Interviewer: The nanobody covers a patch of its target made mostly of helix, with a short stretch of strand and loop at one edge. The target is Cas2, a CRISPR-associated endoribonuclease from Spirochaetales. Here are the two chains.
Target, Cas2: MIWLVSYDIANPKRLNKVAAYCEKFGLRLQKSTFQIDTEKDILENLLEGLKEIMNRKYDSIVIYPLCEDCRRLSLTDGPNNIINPDEVIFL
Starting nanobody: QVQLVESGGGLVRTGGSLRLSCAASGSVSSLDIMKWYRQAPGLQREWIATILDEENIFYASSVEGRFTGSRENEETVYLYLNNLEPEDTAVYYCEVVNPRSHKIYWGQGTQVTVSS

The two are predicted to dock like this:
């Protein structure tokens, strides 16, 4: 299942740690947004790990499930696009 | 299937040092995330350290500066415990997360006892 993980981290050192953690699980789409293709239990483990780094008073995170049809309707502008890792590309 | 076995625990005096190891039946790669936790009797499990890779190792504030995590090879990861205090007495557990295979593994734990 595809998840969009978006965070707002107030401290630069914590921000770098959160980004390094998320990079283990998926693809960066924006400065503070990742696309992660995994099961819910692994996503929950990721979230627990991020909470160990984050400061609940100043930092926040939002996670959205992204279905296939919802992903195809998404709009992007910039160097990165939402990627469907399961699609076969005939090129 | 990966099985994890922690070892290196024991009885040590205050100010002493120990090296814990987590041995895997399969390889522990740089793509896997390794964490150390501990649990003292009657207390909740406490996060100690996360090893993402050689450059990204994080510690709980309670142990920062005293404990060091590392990956020795594809079979063994370590936690070096220095300047031990009686409050460090607990069962220490390793957890391995493979984000690509979507697998989470836990060891059975190793006892650390710090005497005054």
């Amino acid at each position: 299942m595809i998840w969009l993980v978006s965070y707002d981290i107030a401290n630069p050192k914590r921000l770098n740690k959160v980004a390094a953690y998320c990079e283990k699980f998926g693809l960066r789409l924006q400065k503070s947004t990742f696309q992660i293709d995994t099961e819910k239990d692994i996503l929950e483990n990721l979230l627990e790990g991020l909470k160990e780094i984050m400061n609940r008073k100043y930092d926040s995170i939002v996670i959205y499930p992204l279905c296939e049809d919802c992903r195809r309707l998404s709009l992007t502008d910039g160097p990165n696009n939402i990627i469907n890792p399961d699609e076969v590309i005939f090129l | 299937q990966v099985q994890l076995v922690e070892s290196g625990g024991g009885l040590v005096r205050t100010g002493g040092s120990l090296r814990l190891s987590c041995a895997a039946s399969g390889s522990v790669s740089s793509l896997d995330i390794m964490k150390w936790y501990r649990q003292a009797p009657g207390l909740q499990r406490e996060w100690i350290a996360t090893i993402l890779d050689e450059e990204n190792i994080f510690y709980a504030s309670s142990v920062e500066g005293r404990f060091t995590g590392s990956r020795e090879n594809e079979e063994t990861v370590y936690l070096y415990l220095n300047n031990l205090e009686p409050e460090d007495t607990a069962v220490y557990y390793c957890e391995v997360v493979n984000p690509r295979s979507h697998k989470i593994y836990w060891g059975q734990g190793t006892q650390v006892t710090v005497s005054s």
What does that patch offer a binder?

Designer: A greasy centre with charge around it. The target's A20, Y21, F25, I42 and I53 offer nonpolar or aromatic surface, K17 and K24 are positive, and D41, E48 and E52 are negative. T38 and E39 form the polar edge. The starting nanobody lays L52 of its second loop over A20, Y21 and K24, and F58 over K17 and I53. Its third loop sets P99 on K24 and F25, V97 on F25, and H102 and I104 on I42. All of this, poses and binding effects alike, is computed, and only experiments could confirm it.

Interviewer: Start in the third loop. Could you give me your best estimate of whether I104P strengthens, weakens or preserves binding to the target?

Designer: Preserves it, by this estimate, so the parent stays as it is. I104 packs on the target's I42 and N45, while P104 has no lasting contact. E95, V97 and H102 also lose contacts with N45, F25 and T38. Losses like those would normally go with a drop in predicted binding, so the contacts don't explain this result.

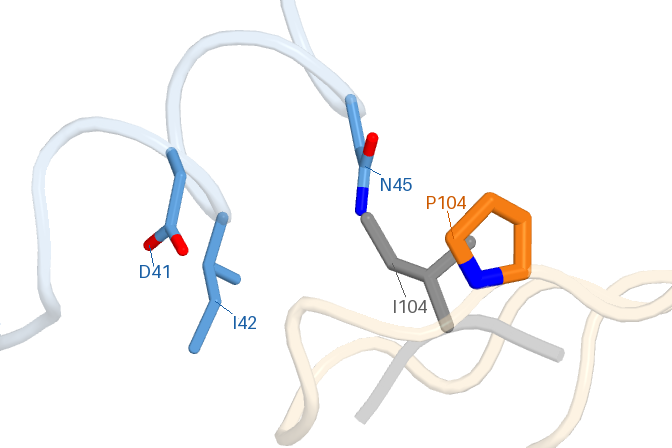
I104P beside the target's D41, I42 and N45, with the old side chain gray, the new one orange and the target blue. Here and below, any dashes link polar atoms that lie close in one sampled model; a bond that most other predictions lack is treated as absent in the text.

Interviewer: Now the first loop, with three mutations in one candidate: S30Y, I33V and K35A. Does the set leave binding unchanged?

Designer: No, predicted binding goes down, and by a lot. The parent is kept. There, S30 makes a backbone H-bond to the target's K24, I33 packs on K24 and F25, and K35 bonds to Y21 and forms a salt bridge with E52. The model can't place this candidate reliably, so its new contacts are unreadable. Alanine has no charge to offer E52, which may contribute, but the three mutations can't be separated.

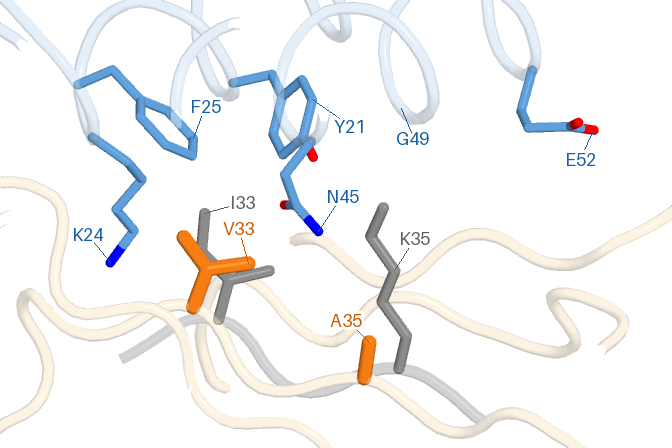
I33V and K35A near the target's Y21, K24, F25 and E52.

Interviewer: What's the likely effect of P99W, R100W and I104W, all in the third loop?

Designer: Likely a large loss in binding, so the parent carries on. P99 packs on the target's K24 and F25, and I104 on I42 and N45; R100 has no stable contact to lose. With three tryptophans, the prediction never settles on one arrangement. That much added bulk may not fit in a single loop, though which tryptophan matters most is unknown.

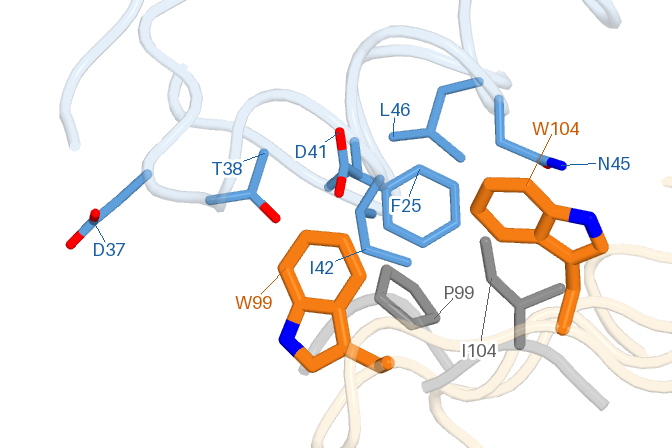
P99W and I104W near the target's F25, T38, I42 and N45.

Interviewer: V97L, a small step up in size in the third loop: keep or toss, binding-wise?

Designer: Toss; predicted binding worsens, and the parent keeps its valine. V97 packs on the target's F25. L97 still does, and adds I42 and N45, while K35 picks up an H-bond to N45 and I104 loses its packing there. On paper that is more contact, not less. Perhaps the larger side chain crowds its neighbours, but the contacts alone don't account for the drop.

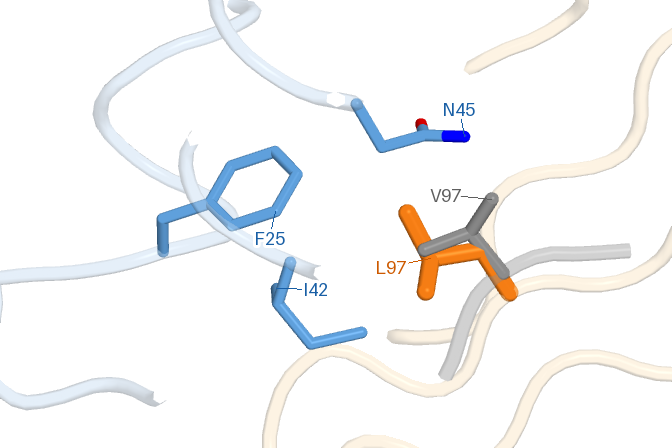
V97L against the target's F25, I42 and N45.

Interviewer: Could you give me your best estimate of whether P99D strengthens, weakens or preserves binding to the target?

Designer: Weakens, by this estimate, and the parent is unchanged. P99 packs on the target's K24 and F25, whereas D99 only grazes K24. H102 moves onto F25 but gives up T38, E95 loses its H-bond to N45, and I104 lets go of I42. An acid might be expected to like a lysine, but it is probably a poor partner for the aromatic F25.

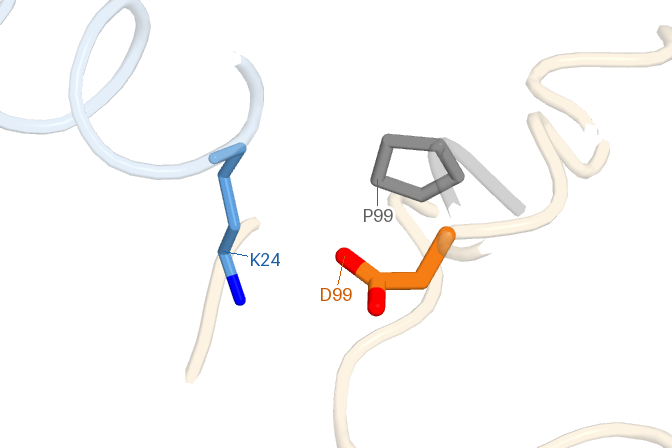
P99D near the target's K24, with the old binder laid onto the new pose.

Interviewer: Does P99E, with its longer acidic side chain, leave binding unchanged?

Designer: No, predicted binding goes down sharply, so proline stays in the parent. E99 holds no stable contact, and the packing on the target's K24 and F25 is gone. As with aspartate, a charged group seems a poor replacement for a nonpolar one beside F25, and the extra reach doesn't rescue it.

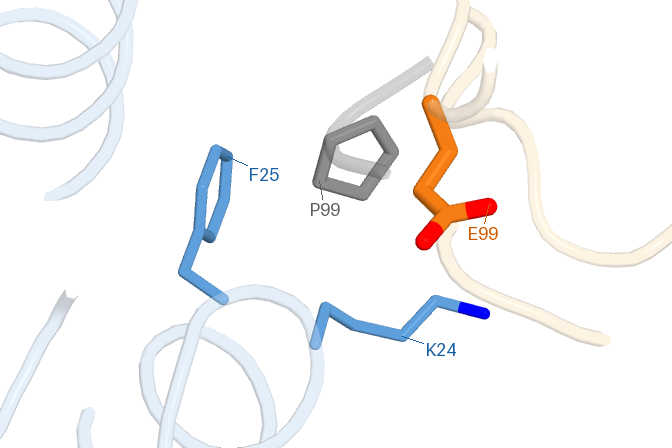
P99E near the target's K24 and F25.

Interviewer: Over to the second loop. What's the likely effect of L52S?

Designer: Likely a large loss in binding, and the parent keeps leucine. L52 packs on the target's A20, Y21 and K24, and its backbone H-bonds to K24. S52 has only a slight touch on K24. New contacts do appear: T50 bonds to E52, H102 to the backbone of D37, and V97 packs on N45. K35, though, loses its bond to Y21. Serine is probably too small and polar to cover this greasy patch.

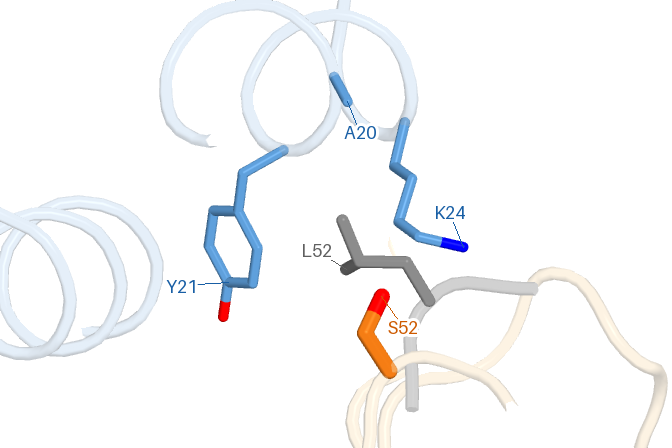
L52S over the target's A20, Y21 and K24.

Interviewer: L31Q, L52W and I104R, spread over all three loops: keep or toss, binding-wise?

Designer: Toss; predicted binding worsens badly, and the parent stands. It has L52 on the target's A20, Y21 and K24, I104 on I42 and N45, and L31 just brushing K24. The candidate has no dependable pose, so the new side chains can't be assigned contacts. Tryptophan may be too bulky for leucine's place, but arginine or glutamine could equally be at fault.

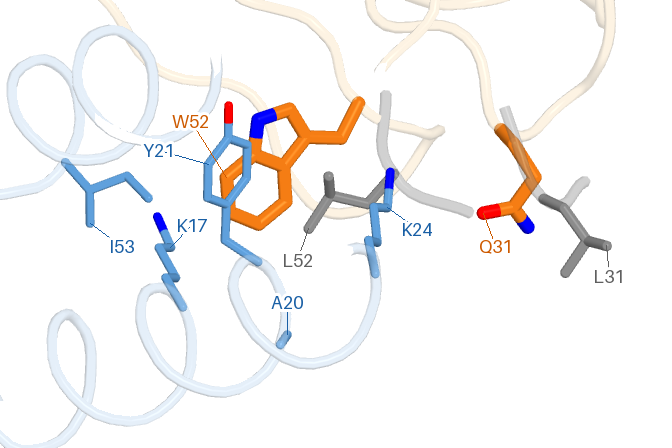
L31Q and L52W near the target's K17, A20, Y21, K24 and I53.

Interviewer: Could you give me your best estimate of whether H102Q, in the third loop, strengthens, weakens or preserves binding to the target?

Designer: Strengthens, by this estimate, so H102Q joins the parent. H102 packs on the target's T38 and I42. Q102 keeps both and adds H-bonds to T38 and to the backbone of E39, while V97 gains packing on N45. Glutamine's amide can both donate and accept H-bonds, which plausibly suits this polar edge.

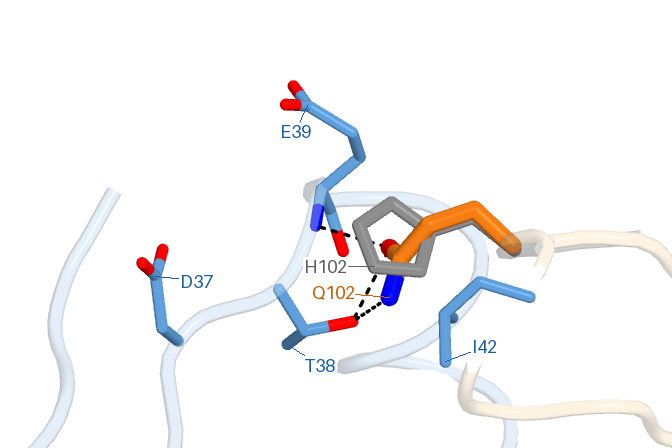
H102Q at the target's D37, T38, E39 and I42.

Interviewer: With Q102 in the parent, does the trio I33V, M34F and N98Q leave binding unchanged?

Designer: No, predicted binding goes up, and all three mutations are carried forward. I33 packs on the target's K24 and F25; V33 keeps those and reaches Y21. Positions 34 and 98 show no stable target contact before or after. Elsewhere T50 now packs on Y21 and D53 forms a salt bridge with K24, while Q102 loses its bond to T38 but not the one to E39's backbone. The added contacts fit the predicted gain, but it belongs to the trio, not to any one mutation.

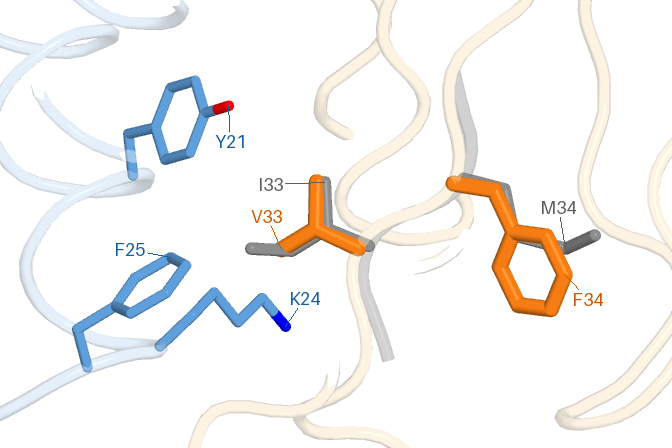
I33V and M34F near the target's Y21, K24 and F25.

Interviewer: What's the likely effect of L52R, D53N and F58I, all in the second loop?

Designer: Likely a large loss in binding, so none of them is adopted. In the parent, L52 covers the target's A20, Y21 and K24, D53 pairs with K24, and F58 packs on K17 and I53. The candidate's position on the target is too uncertain to read. Arginine would bring positive charge towards K24, also positive, which may hurt, but the other two changes could share the blame.

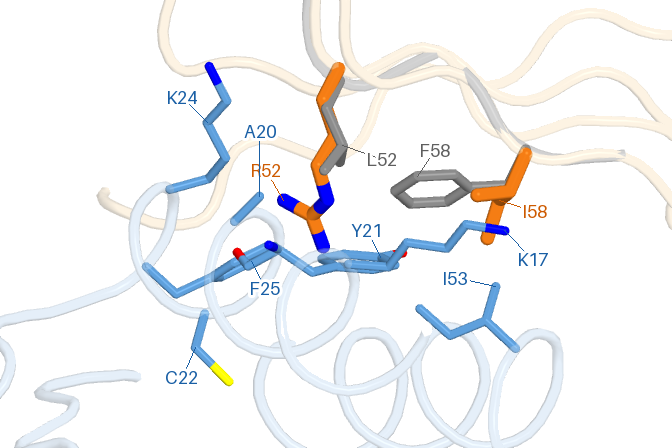
L52R and F58I near the target's K17, Y21, K24 and I53, with the variant laid onto the earlier design's pose.

Interviewer: S30N, L31I and L52F: keep or toss, binding-wise?

Designer: Toss; predicted binding worsens greatly, and the parent holds. F52 still packs on the target's Y21 and K24 and keeps the backbone H-bond to K24, but leaves A20. N30 loses its own backbone bond to K24, and I31 gains one. Y37 adds a bond to E48, while T50 drops Y21 and D53 loses its salt bridge with K24. Phenylalanine's rigid ring may fit less well than leucine, though three mutations arrive at once.

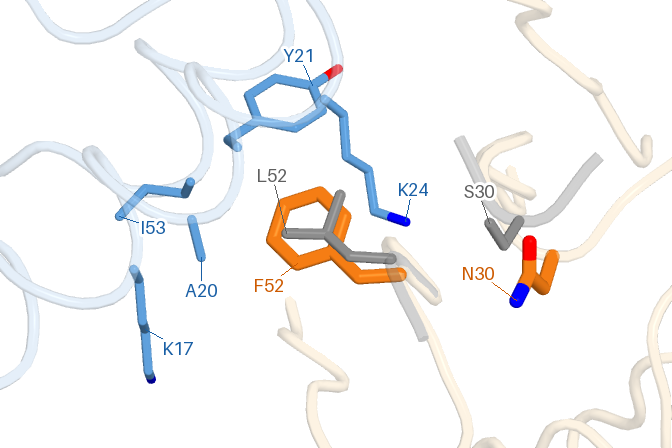
S30N and L52F near the target's K17, A20, Y21, K24 and I53.

Interviewer: Could you give me your best estimate of whether L52M alone strengthens, weakens or preserves binding to the target?

Designer: Weakens, by this estimate, and leucine remains in the parent. M52 keeps the target's A20 and Y21 and the backbone H-bond to K24, but no longer packs on K24. V33 leaves F25, T50 swaps its packing on Y21 for an H-bond to E52, and D53 loses its salt bridge with K24. Methionine is nonpolar too, so shape and flexibility may matter here as well as greasiness.

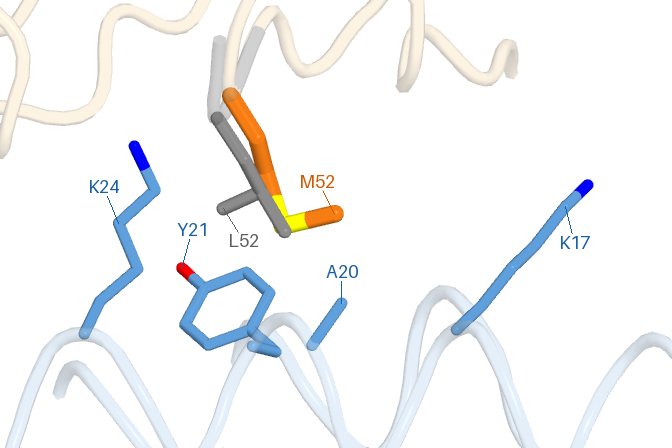
L52M near the target's K17, A20, Y21 and K24.

Interviewer: Does the set L52N, P99E and Q102T leave binding unchanged?

Designer: No, predicted binding goes down by a wide margin, and the parent is untouched. It has L52 on the target's A20, Y21 and K24, P99 on K24 and F25, and Q102 on T38, E39 and I42, with a bond to E39's backbone. No trustworthy pose emerges for the candidate. Two nonpolar side chains become polar or charged, a likely handicap on this surface, but the shares can't be divided.

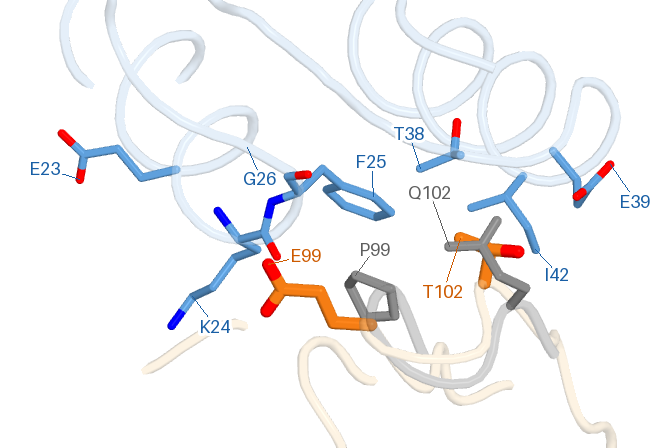
P99E and Q102T near the target's K24, F25, T38, E39 and I42, with the variant laid onto the earlier design's pose.

Interviewer: What's the likely effect of P99L?

Designer: Likely no real change, so the parent keeps proline. L99 still packs on the target's F25 but gives up K24. S30 loses its backbone bond to K24, V33 its packing on K24, and V97 its packing on N45. Holding a nonpolar group against F25 may be what preserves the predicted binding, though the other losses would have suggested a decline.

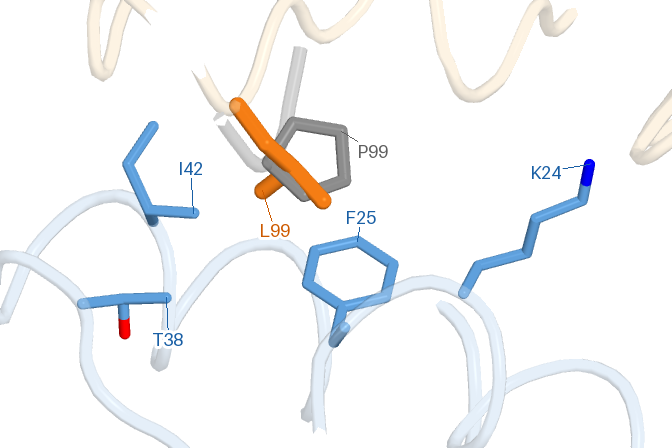
P99L near the target's K24, F25, T38 and I42.

Interviewer: L31F, D53N and V97D, one mutation in each loop: keep or toss, binding-wise?

Designer: Toss; predicted binding worsens heavily, and the parent continues. F31 gains packing and a backbone H-bond on the target's K24. N53, however, has no stable contact where D53 had a salt bridge with K24, and D97 trades packing on F25 and N45 for an H-bond to N45. V33 also leaves Y21 and F25. Q102 bonds to D37's backbone but stops packing on E39. Losing a charge pair and a greasy contact probably hurts, in proportions unknown.

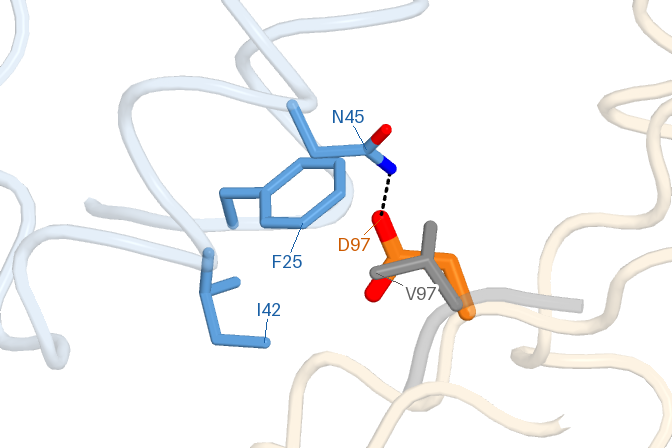
V97D near the target's F25, I42 and N45.

Interviewer: Could you give me your best estimate of whether F58D, in the second loop, strengthens, weakens or preserves binding to the target?

Designer: Weakens, by this estimate, and severely, so F58 stays in the parent. It packs on the target's K17 and I53. With D58 the modelled complex has no reliable arrangement, so the replacement's contacts are unknown. Aspartate could in principle attract K17, but it is small and charged, and probably can't replace an aromatic ring against I53.

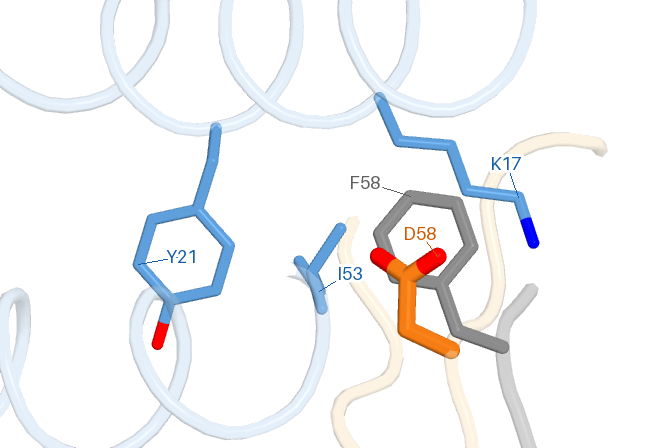
F58D near the target's K17, Y21 and I53.

Interviewer: Does T50K, also in the second loop, leave binding unchanged?

Designer: No, predicted binding goes down steeply, and the parent keeps threonine. T50 packs on the target's Y21. K50 does too, and adds G49, I53, an H-bond to G49's backbone and a salt bridge with E52. Meanwhile V33 loses Y21 and F25, and D53 loses its salt bridge with K24. The long side chain may disturb its neighbours more than its own contacts repay.

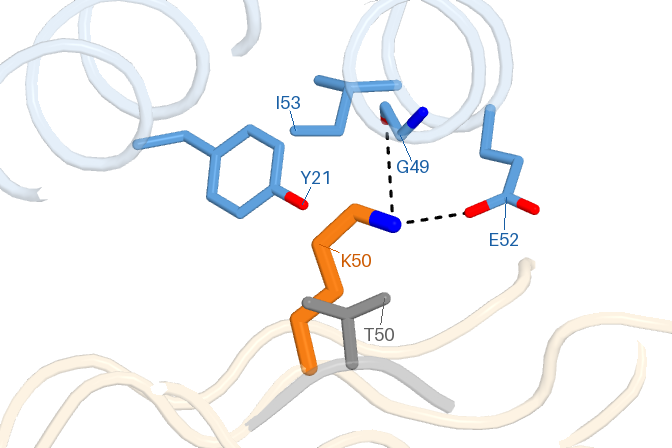
T50K near the target's Y21, G49, E52 and I53.

Interviewer: Which design stands as the best, then?

Designer: The parent carrying H102Q, I33V, M34F and N98Q. It is predicted to bind far better than the starting nanobody, and its modelled interface is confident.
Best design: QVQLVESGGGLVRTGGSLRLSCAASGSVSSLDVFKWYRQAPGLQREWIATILDEENIFYASSVEGRFTGSRENEETVYLYLNNLEPEDTAVYYCEVVQPRSQKIYWGQGTQVTVSS

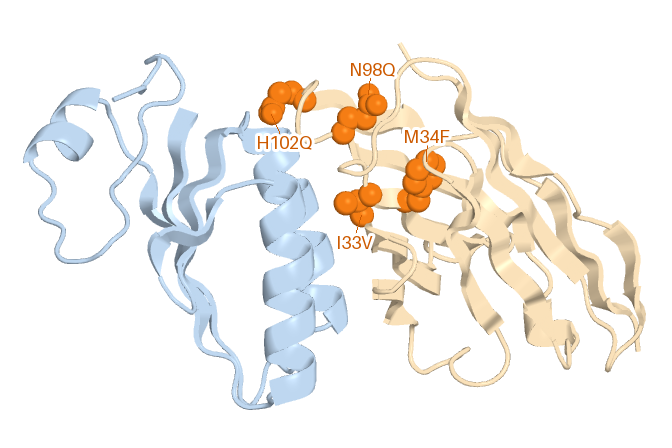
The whole final complex, with the target pale blue, the binder pale orange and the side chains that differ from the start as orange spheres.

Interviewer: So what does this target want from a binder?

Designer: The predictions favor leucine at 52, over the target's A20, Y21 and K24. Serine and methionine each lose on their own, and every larger or polar replacement tried in a set fails too. They favor phenylalanine at 58, on K17 and I53, and not aspartate. At 99 they favor a compact nonpolar side chain against F25: proline and leucine rank alike, while either acid loses.

At 97, valine is predicted to beat leucine, so more contact isn't automatically better. At 102, glutamine suits the polar edge at T38 and E39. At 50, small threonine is preferred to lysine, despite lysine's salt bridge. Position 104 looks forgiving, since proline there costs little, although tryptophan and arginine appear only in failed sets.

Other lessons are looser. V33, F34 and Q98 are predicted to help as a group. D53's pairing with K24 appears in the best design and is missing from several that rank lower, but it was never tested alone. The same caution covers S30, L31 and K35. Above all, the predictions favor keeping acids away from the target's greasy surface, even with a lysine nearby, and not trading a well-packed neighbour for one new charge pair.